# Substitutions in an antibody Fv against a DUF6948 domain protein

The target is a DUF6948 domain-containing protein from the Terrabacteria group: MIDLKGKKVIARGINSGVFFGTLVDKNGQEVELKECRNIWNWTGATNLNEMAKSGIKDIENSKISVKVDSLILTDICEIIPCTEKSIKIIEGAPEWKC

The starting Fv, numbered sequentially along each chain, is the initial template: VH: EVQLQESGPSLVKPSQTLSLTCSVTGDSFSADSASWIRKFPGNKLEYMGYILYAESTYYHPSLKSRISITRDTSKNQHYLQLSSVTTEDTATYYCANYLPYYWGEGTLVTVSA VL: DIVLTQSPATLSVTPGDSVSLSCRASQSVEFFLHWYQQKSHESPRLLIKYASQRHSGIPSRFSGSGSGTDFTLSINSVETEDFGMYFCQQLYDDPFTFGGGTKLEIK

Co-folded model of the target and the binder:
């Protein structure tokens, strides 16, 4: 199993949704992320593999949350390491506000 | 619609620091990530650098010892400081968001004694 | 630095013509390429993002194609408001760089 600790990842929860952050720890489906943002909705990536590889092509119309220092998720079913280009695009995305 | 507006001096003397402010109106997302781009006489464009929402910065290697890009998201503003200017820094300066999707109107800055 | 070469430098056309503007990169930028329009005394305006995706509010007569090193901006049936400068920009690698521009002018 690949060790992704310390890497920027996209994590998908069965019920909690899609998250971007630095993987701190993983124990089964329990995952701790730091500097974490929720990706509520996105436009410009067909799926999470493309998002992790190439980012989100329409960040202005995507809904990405405020960054939190730490977040524990309890239902993570997949974790995908991001490329440097994907990281810069997602980290450049503005905070979505109602 | 999102609007970006540069403000600051139009004339700066060599060796001084050029300081520009970008004010963002419309919606809030264009102030979270910021870029500065300049256009030299002769229409050559240079991407000077950026600051991301996640607060990391990048500066063009030719400028990295002289440039600072900062922001104040509570004021919807971002700032350029370019120290030790020479006549070669004469250009139209644009603020922008990251990548960019939106550009400001541009401000001509002349560096001369 | 990745060099972007735009051709032609000037393109003279009559309104109603269809045109293609070329941008070539010195190395692959995959699809990480934007197109901008800049009219006299105006700021640049984003037209096409990521080689082929039209930005919000851009008329459908503008389209982009290509990947890797060869990119094309197409304008189907040029209108009088389309005359001006067109720039490509790569966002594949830092520093981001721009092409030298193509001037689209009335014949």
């Amino acid at each position: 199993m690949i060790d992704l600790k310390g890497k920027k990842v996209i994590a998908r929860g069965i019920n909690s949704g899609v998250f971007f952050g630095t993987l701190v720890d993983k124990n089964g489906q329990e995952v701790e992320l730091k500097e974490c943002r929720n990706i509520w909705n996105w436009t410009g990536a067909t799926n999470l593999n493309e998002m992790a590889k190439s980012g989100i092509k329409d960040i202005e119309n995507s809904k990405i949350s405020v960054k939190v220092d730490s977040l524990i998720l309890t239902d993570i079913c997949e974790i995908i390491p991001c490329t440097e280009k994907s990281i810069k695009i997602i980290e450049g995305a503005p905070e979505w506000k109602c | 619609e999102v609007q970006l507006q540069e403000s600051g001096p139009s004339l700066v003397k060599p060796s001084q620091t050029l300081s520009l402010t970008c004010s963002v109106t419309g919606d809030s997302f264009s102030a979270d990530s910021a870029s500065w781009i300049r256009k030299f006489p002769g229409n050559k464009l240079e991407y000077m650098g950026y600051i991301l929402y996640a607060e990391s910065t990048y500066y063009h290697p030719s400028l990295k010892s002289r440039i600072s890009i900062t922001r104040d998201t509570s004021k919807n503003q971002h700032y350029l400081q370019l120290s030790s200017v020479t006549t070669e820094d004469t250009a139209t300066y644009y603020c922008a968001n990251y990548l960019p999707y939106y550009w400001g109107e541009g401000t001509l800055v002349t560096v001369s004694a | 630095d990745i060099v972007l070469t735009q051709s032609p430098a000037t393109l003279s056309v009559t309104p109603g013509d269809s045109v293609s503007l070329s941008c070539r990169a010195s190395q692959s930028v995959e699809f990480f390429l934007h197109w901008y329009q800049q009219k006299s005394h105006e700021s640049p305006r984003l037209l096409i993002k990521y080689a082929s995706q039209r930005h919000s509010g851009i008329p459908s007569r503008f389209s982009g194609s290509g990947s890797g090193t060869d990119f094309t901006l197409s304008i189907n049936s040029v209108e009088t408001e389309d005359f001006g400068m067109y720039f490509c920009q790569q966002l594949y690698d830092d520093p981001f760089t721009f092409g030298g521009g193509t001037k689209l002018e009335i014949k």

All structures and binding changes here are computed predictions, not laboratory measurements.

## Light S56R

After light S56R, does the binder hold the target more or less avidly?

Result: Apparently neither; predicted binding is about the same. Ser56, in CDR-L2, only grazes target Glu60 and Asn61. Arginine hydrogen-bonds to Asn61, but a bond at the rim may gain little over one with water. The template stays.

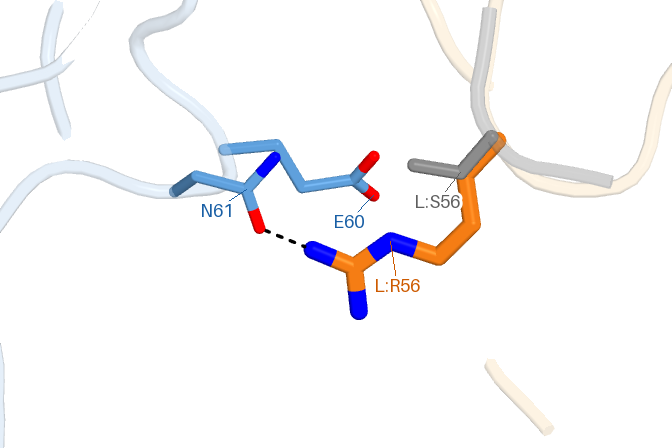
Light S56R beside target Glu60 and Asn61, with the old side chain gray, the new one orange and the target blue. These views use one predicted model apiece and draw its polar contacts as dashes; the text counts only contacts that most of the models share.

## Heavy L99V

Does heavy L99V do anything to binding?

Result: Yes, it greatly weakens predicted binding and is dropped. Leu99, in CDR-H3, brushes target Ile59, while valine makes no lasting contact. Heavy Asp32 also loses target Pro94 and Glu95, and heavy Ala54 loses its backbone bond to target Glu91. Leucine may therefore support the surrounding loops.

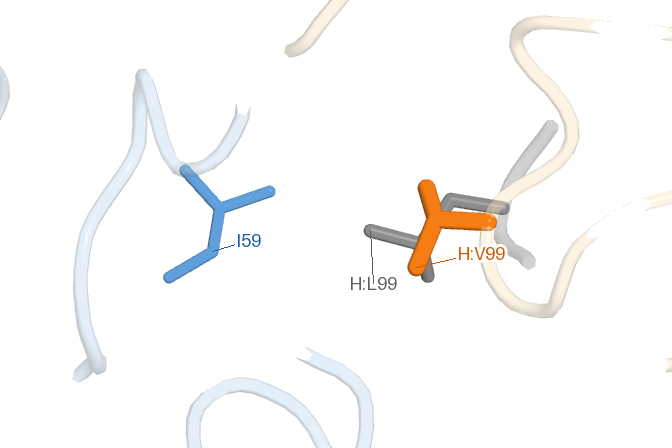
Heavy L99V near target Ile59.

## Light F31D

In what direction, if any, would light F31D move binding?

Result: Upward, by prediction. Phe31, in CDR-L1, lies against target Ser54 and Lys57. Aspartate trades that packing for a salt bridge to Lys57, and light Phe32 now rests against the same lysine. An opposite charge probably suits this loop residue better than a ring does. This candidate becomes the template.

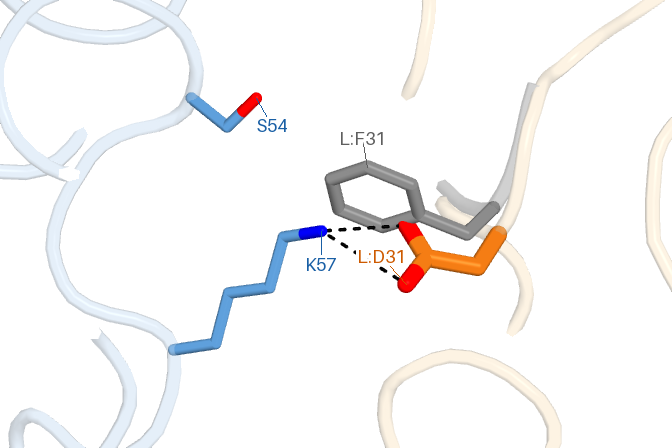
Light F31D with target Ser54 and Lys57.

## Heavy S33L/L52F

Should we worry that heavy S33L/L52F might wreck binding?

Result: Yes, binding is predicted to worsen sharply, so neither substitution is kept. In the template, Ser33 (CDR-H1) touches target Gly92 and hydrogen-bonds to its backbone, while Leu52 (CDR-H2) sits against target Lys88, Glu91 and Gly92. The candidate cannot be placed reliably on the target. Larger side chains may crowd this helix, though their effects are not separated here.

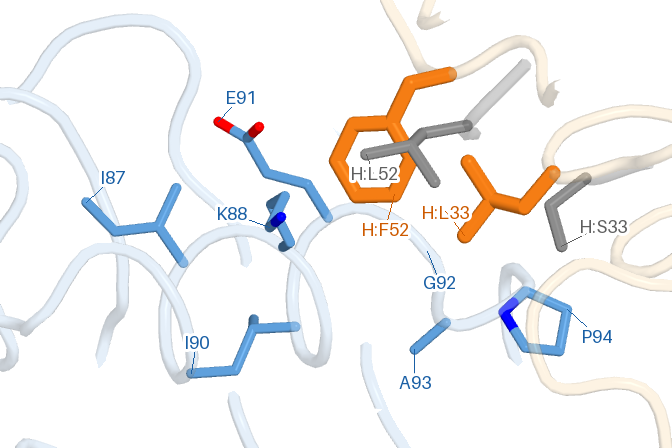
Heavy S33L/L52F laid onto the template's pose, near target Lys88, Glu91 and Gly92.

## Heavy S30I/L52F

With heavy S30I/L52F, is the target bound more or less avidly?

Result: Far less avidly, the prediction suggests. Ser30, in CDR-H1, has no stable contact, and isoleucine merely skims target Gly92 and Pro94. The binder shifts: Phe52 meets target Ile87, Lys88 and Glu91 but leaves Gly92, as does heavy Ser33. New contacts with Lys88 evidently do not compensate, and the template stands.

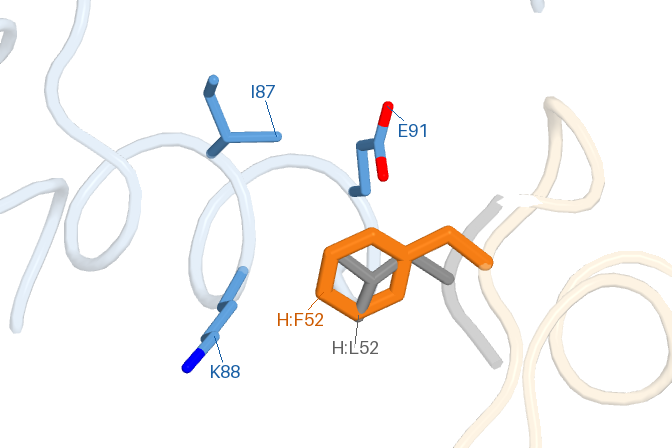
Heavy L52F with target Ile87, Lys88 and Glu91, the old binder laid onto the new pose.

## Heavy D32E/Y102F

Does heavy D32E/Y102F affect binding at all?

Result: Yes, it weakens predicted binding. Asp32, in CDR-H1, lies against target Pro94, whereas the longer glutamate finds no steady partner. In CDR-H3, Phe102 lacks the hydroxyl with which tyrosine bonds to target Glu60. Either loss could matter, and the pair is discarded.

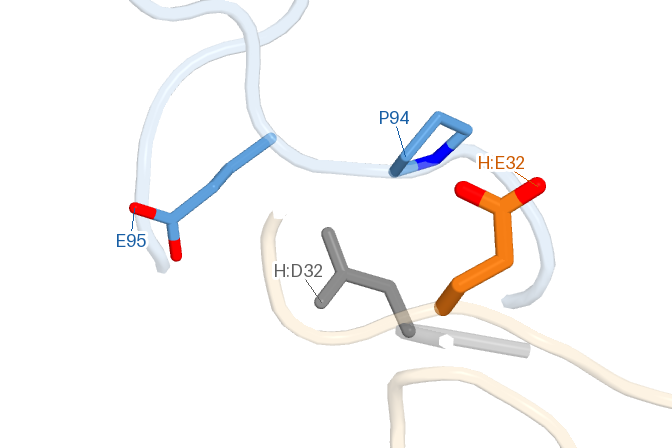
Heavy D32E near target Pro94 and Glu95.

## Heavy L52H/light Q53W

Which way, if any, would heavy L52H/light Q53W move binding?

Result: Steeply downward, by prediction. His52 keeps target Lys88 and Glu91 but loses Gly92, and neighboring heavy Tyr53 lets go of target Arg37 and the Lys67 backbone. In CDR-L2, where Gln53 hardly reaches target Lys57, tryptophan spreads over target Thr43, Gly44 and Asp58. That added surface does not rescue the candidate, and the template stays.

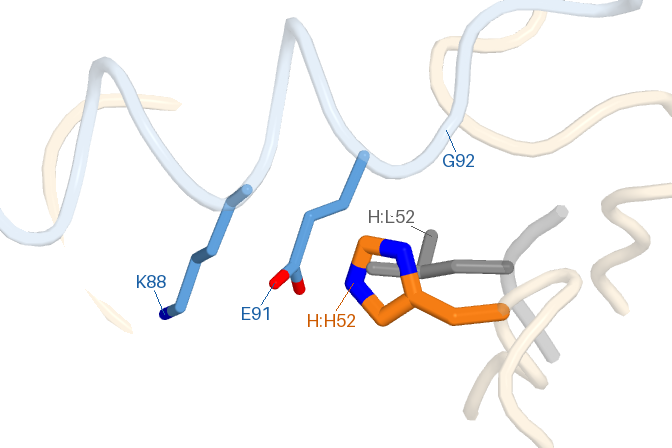
Heavy L52H with target Lys88, Glu91 and Gly92.

## Heavy L52F

Is heavy L52F alone a threat to binding?

Result: Yes, predicted binding is far worse, so leucine stays. Phenylalanine retains target Lys88 and Glu91 but not Gly92, and heavy Tyr53 again loses target Arg37 and its bond to Lys67. A rigid ring seems to fit this helix less well than branched leucine. It could account for much of the damage in the earlier pairs containing it.

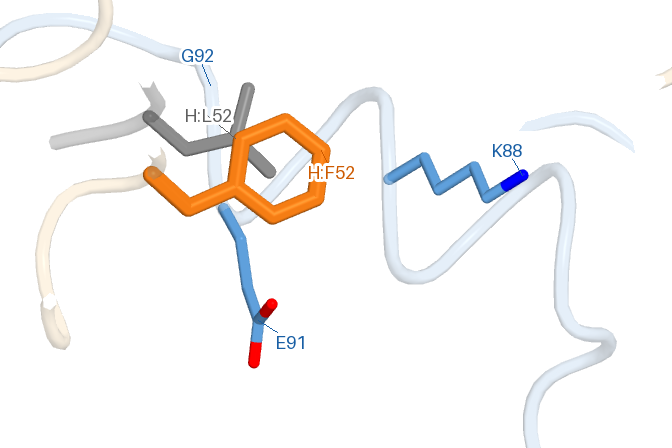
Heavy L52F with target Lys88, Glu91 and Gly92.

## Heavy S33A/light Y50V

After heavy S33A/light Y50V, is binding tighter or looser?

Result: Much looser, by prediction, and the pair is set aside. Alanine removes the hydroxyl of Ser33, which bonds to the target's Gly92 backbone. Valine removes the CDR-L2 ring lying against target Lys57. No dependable binding pose emerges, so the blame cannot be divided.

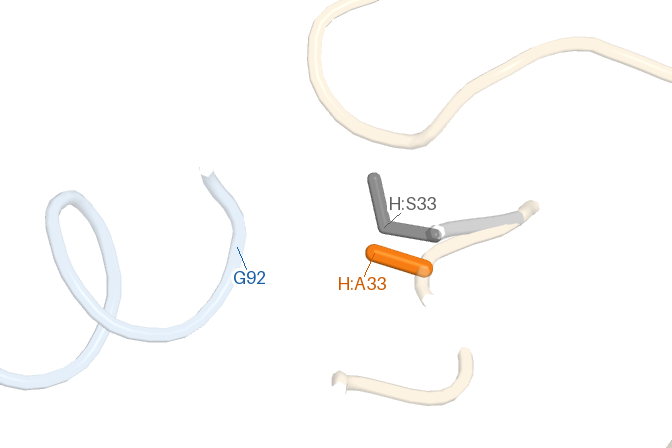
Heavy S33A beside target Gly92.

## Heavy L52Y/light Y92Q

Does heavy L52Y/light Y92Q make any difference to binding?

Result: Yes, it severely weakens predicted binding. Tyrosine brings another ring to Leu52's site on the target helix, while glutamine replaces the CDR-L3 ring resting on target Lys85. The modelled pose is too uncertain to interpret, and the template is unchanged.

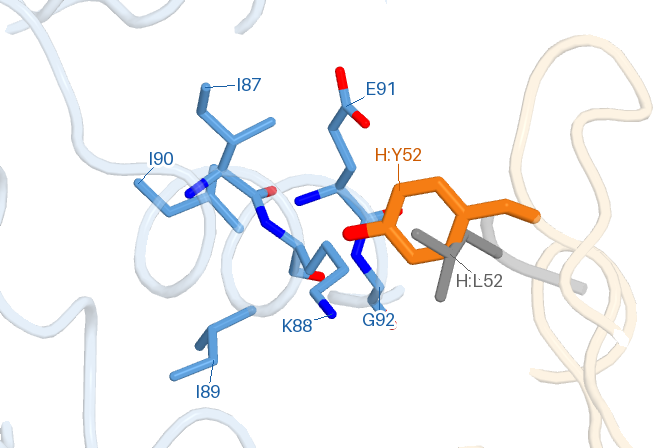
Heavy L52Y laid onto the template's pose, near target Lys88, Glu91 and Gly92.

## Heavy D32Y

Where, if anywhere, would heavy D32Y push binding?

Result: Downward, in the prediction. Tyrosine gives up aspartate's contact with target Pro94 and only brushes Glu95. Together with the glutamate candidate, this suggests that larger side chains sit poorly here. Asp32 stays.

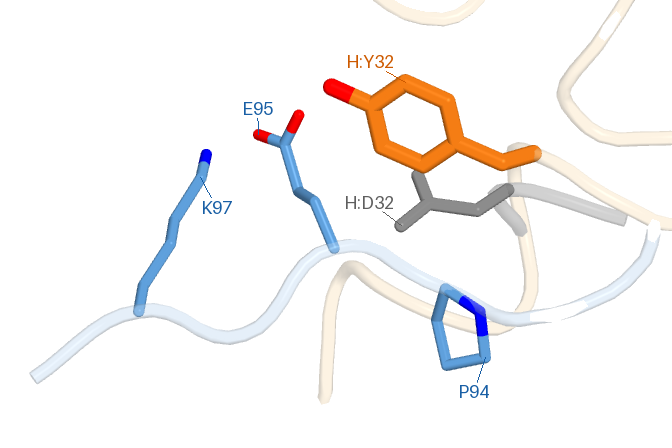
Heavy D32Y near target Pro94, Glu95 and Lys97.

## Heavy A54S/light H55F

Might heavy A54S/light H55F spoil binding?

Result: No, it is predicted to enhance it. In CDR-H2, Ser54 preserves alanine's packing and backbone bond with target Glu91 and adds a further hydrogen bond to it. In CDR-L2, Phe55 settles against target Glu60, which histidine scarcely reaches. Light Lys49, in the framework, also gains a salt bridge to Glu60. Either substitution could drive the gain, and both enter the template.

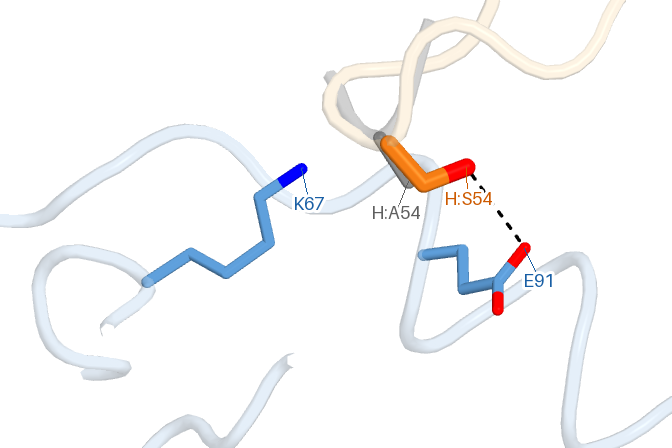
Heavy A54S with target Lys67 and Glu91.

## Heavy S28N/light F96D

After heavy S28N/light F96D, does the binder hold on more or less avidly?

Result: More avidly, the prediction suggests, and both are carried forward. Position 28, in CDR-H1, goes from grazing target Lys97 to grazing Pro94. In CDR-L3, Phe96 has no steady contact, while aspartate just reaches target Lys88, perhaps helped by their opposite charges.

These faint contacts explain little. Elsewhere, heavy Tyr50 gains target Lys88 and heavy Tyr98 bonds to the target's Ile89 backbone, while heavy Asp32 loses target Pro94 and Glu95. The benefit may come from this rearrangement.

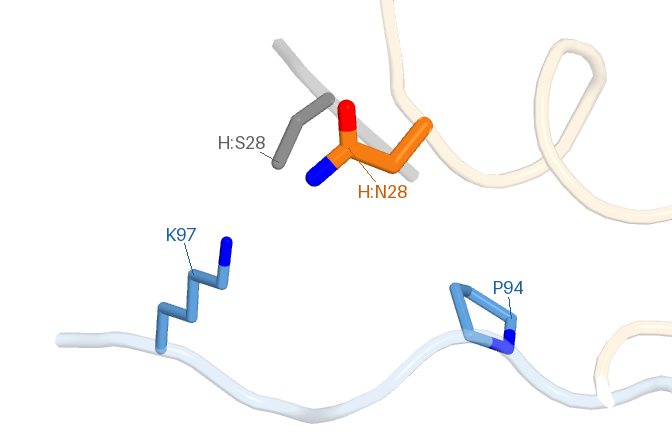
Heavy S28N near target Pro94 and Lys97.

## Heavy L52N/Y98N

Does heavy L52N/Y98N change binding at all?

Result: Yes, it weakens predicted binding, and neither is kept. Of leucine's partners, Asn52 retains only target Glu91. Tyr98, in CDR-H3, covers target Lys88, Ile89 and Gly92 and bonds to the backbones of Ile89 and Ala93, whereas asparagine makes only glancing contact. Small polar amides probably cover the helix too poorly, though neither is tested alone.

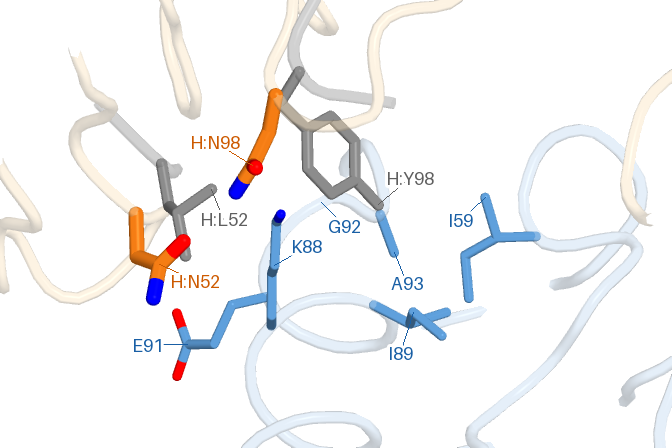
Heavy L52N/Y98N with target Lys88, Ile89, Glu91, Gly92 and Ala93.

## Heavy L52H

In what direction, if any, would heavy L52H alone move binding?

Result: Downward, by prediction. Histidine keeps leucine's contacts with target Lys88, Glu91 and Gly92 and even bonds to the Lys88 backbone. However, heavy Ser33 no longer packs against Gly92, and heavy Tyr98 loses Lys88 and its bond to target Ala93. The ring seems to unsettle its neighbors, and Leu52 stays.

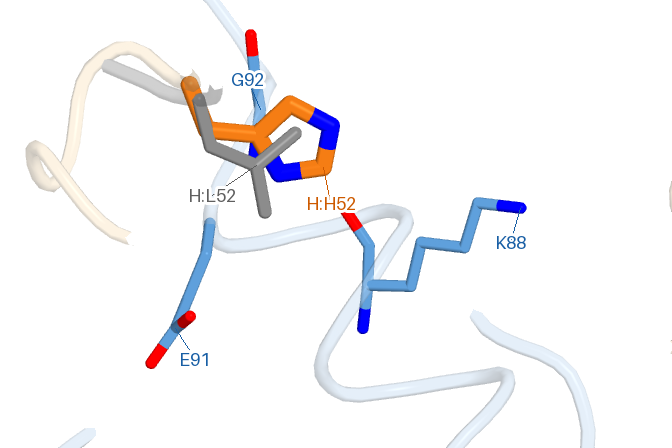
Heavy L52H with target Lys88, Glu91 and Gly92.

## What this target wants

The best design combines heavy S28N/A54S with light F31D/H55F/F96D. It has a confidently modelled interface and is predicted to bind far better than the starting Fv.

Its sequence is: VH: EVQLQESGPSLVKPSQTLSLTCSVTGDNFSADSASWIRKFPGNKLEYMGYILYSESTYYHPSLKSRISITRDTSKNQHYLQLSSVTTEDTATYYCANYLPYYWGEGTLVTVSA VL: DIVLTQSPATLSVTPGDSVSLSCRASQSVEDFLHWYQQKSHESPRLLIKYASQRFSGIPSRFSGSGSGTDFTLSINSVETEDFGMYFCQQLYDDPDTFGGGTKLEIK

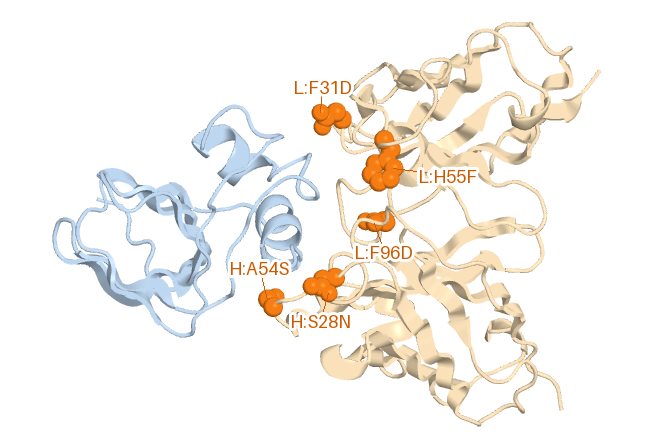
The final complex, with the target pale blue, the binder pale orange and the substituted side chains as orange spheres.

The predictions favor a close fit to the target helix around Lys88, Glu91 and Gly92. They point to small, hydrogen-bonding serines at heavy 33 and 54, aliphatic leucine at heavy 52, and tyrosine at heavy 98 to cover the helix and bond to the backbone. Heavy Tyr53 extends this patch to target Arg37, Lys67 and Glu95.

At the target loop from Lys57 to Glu60, they favor complementary charges flanked by aromatic rings. Light Asp31 pairs with Lys57, and light Lys49 with Asp58 and Glu60. Light Phe32 and Tyr50 lie against Lys57, while heavy Phe29 and Tyr101 meet Glu60.

The predictions argue against rings at heavy 52, larger residues at heavy 32, and shortening heavy Leu99 to valine. Replacing heavy Ser33 or Tyr98 also looks risky, though both are changed only in pairs. An added contact is no guarantee of better predicted binding, especially when it disturbs the neighbors holding the helix.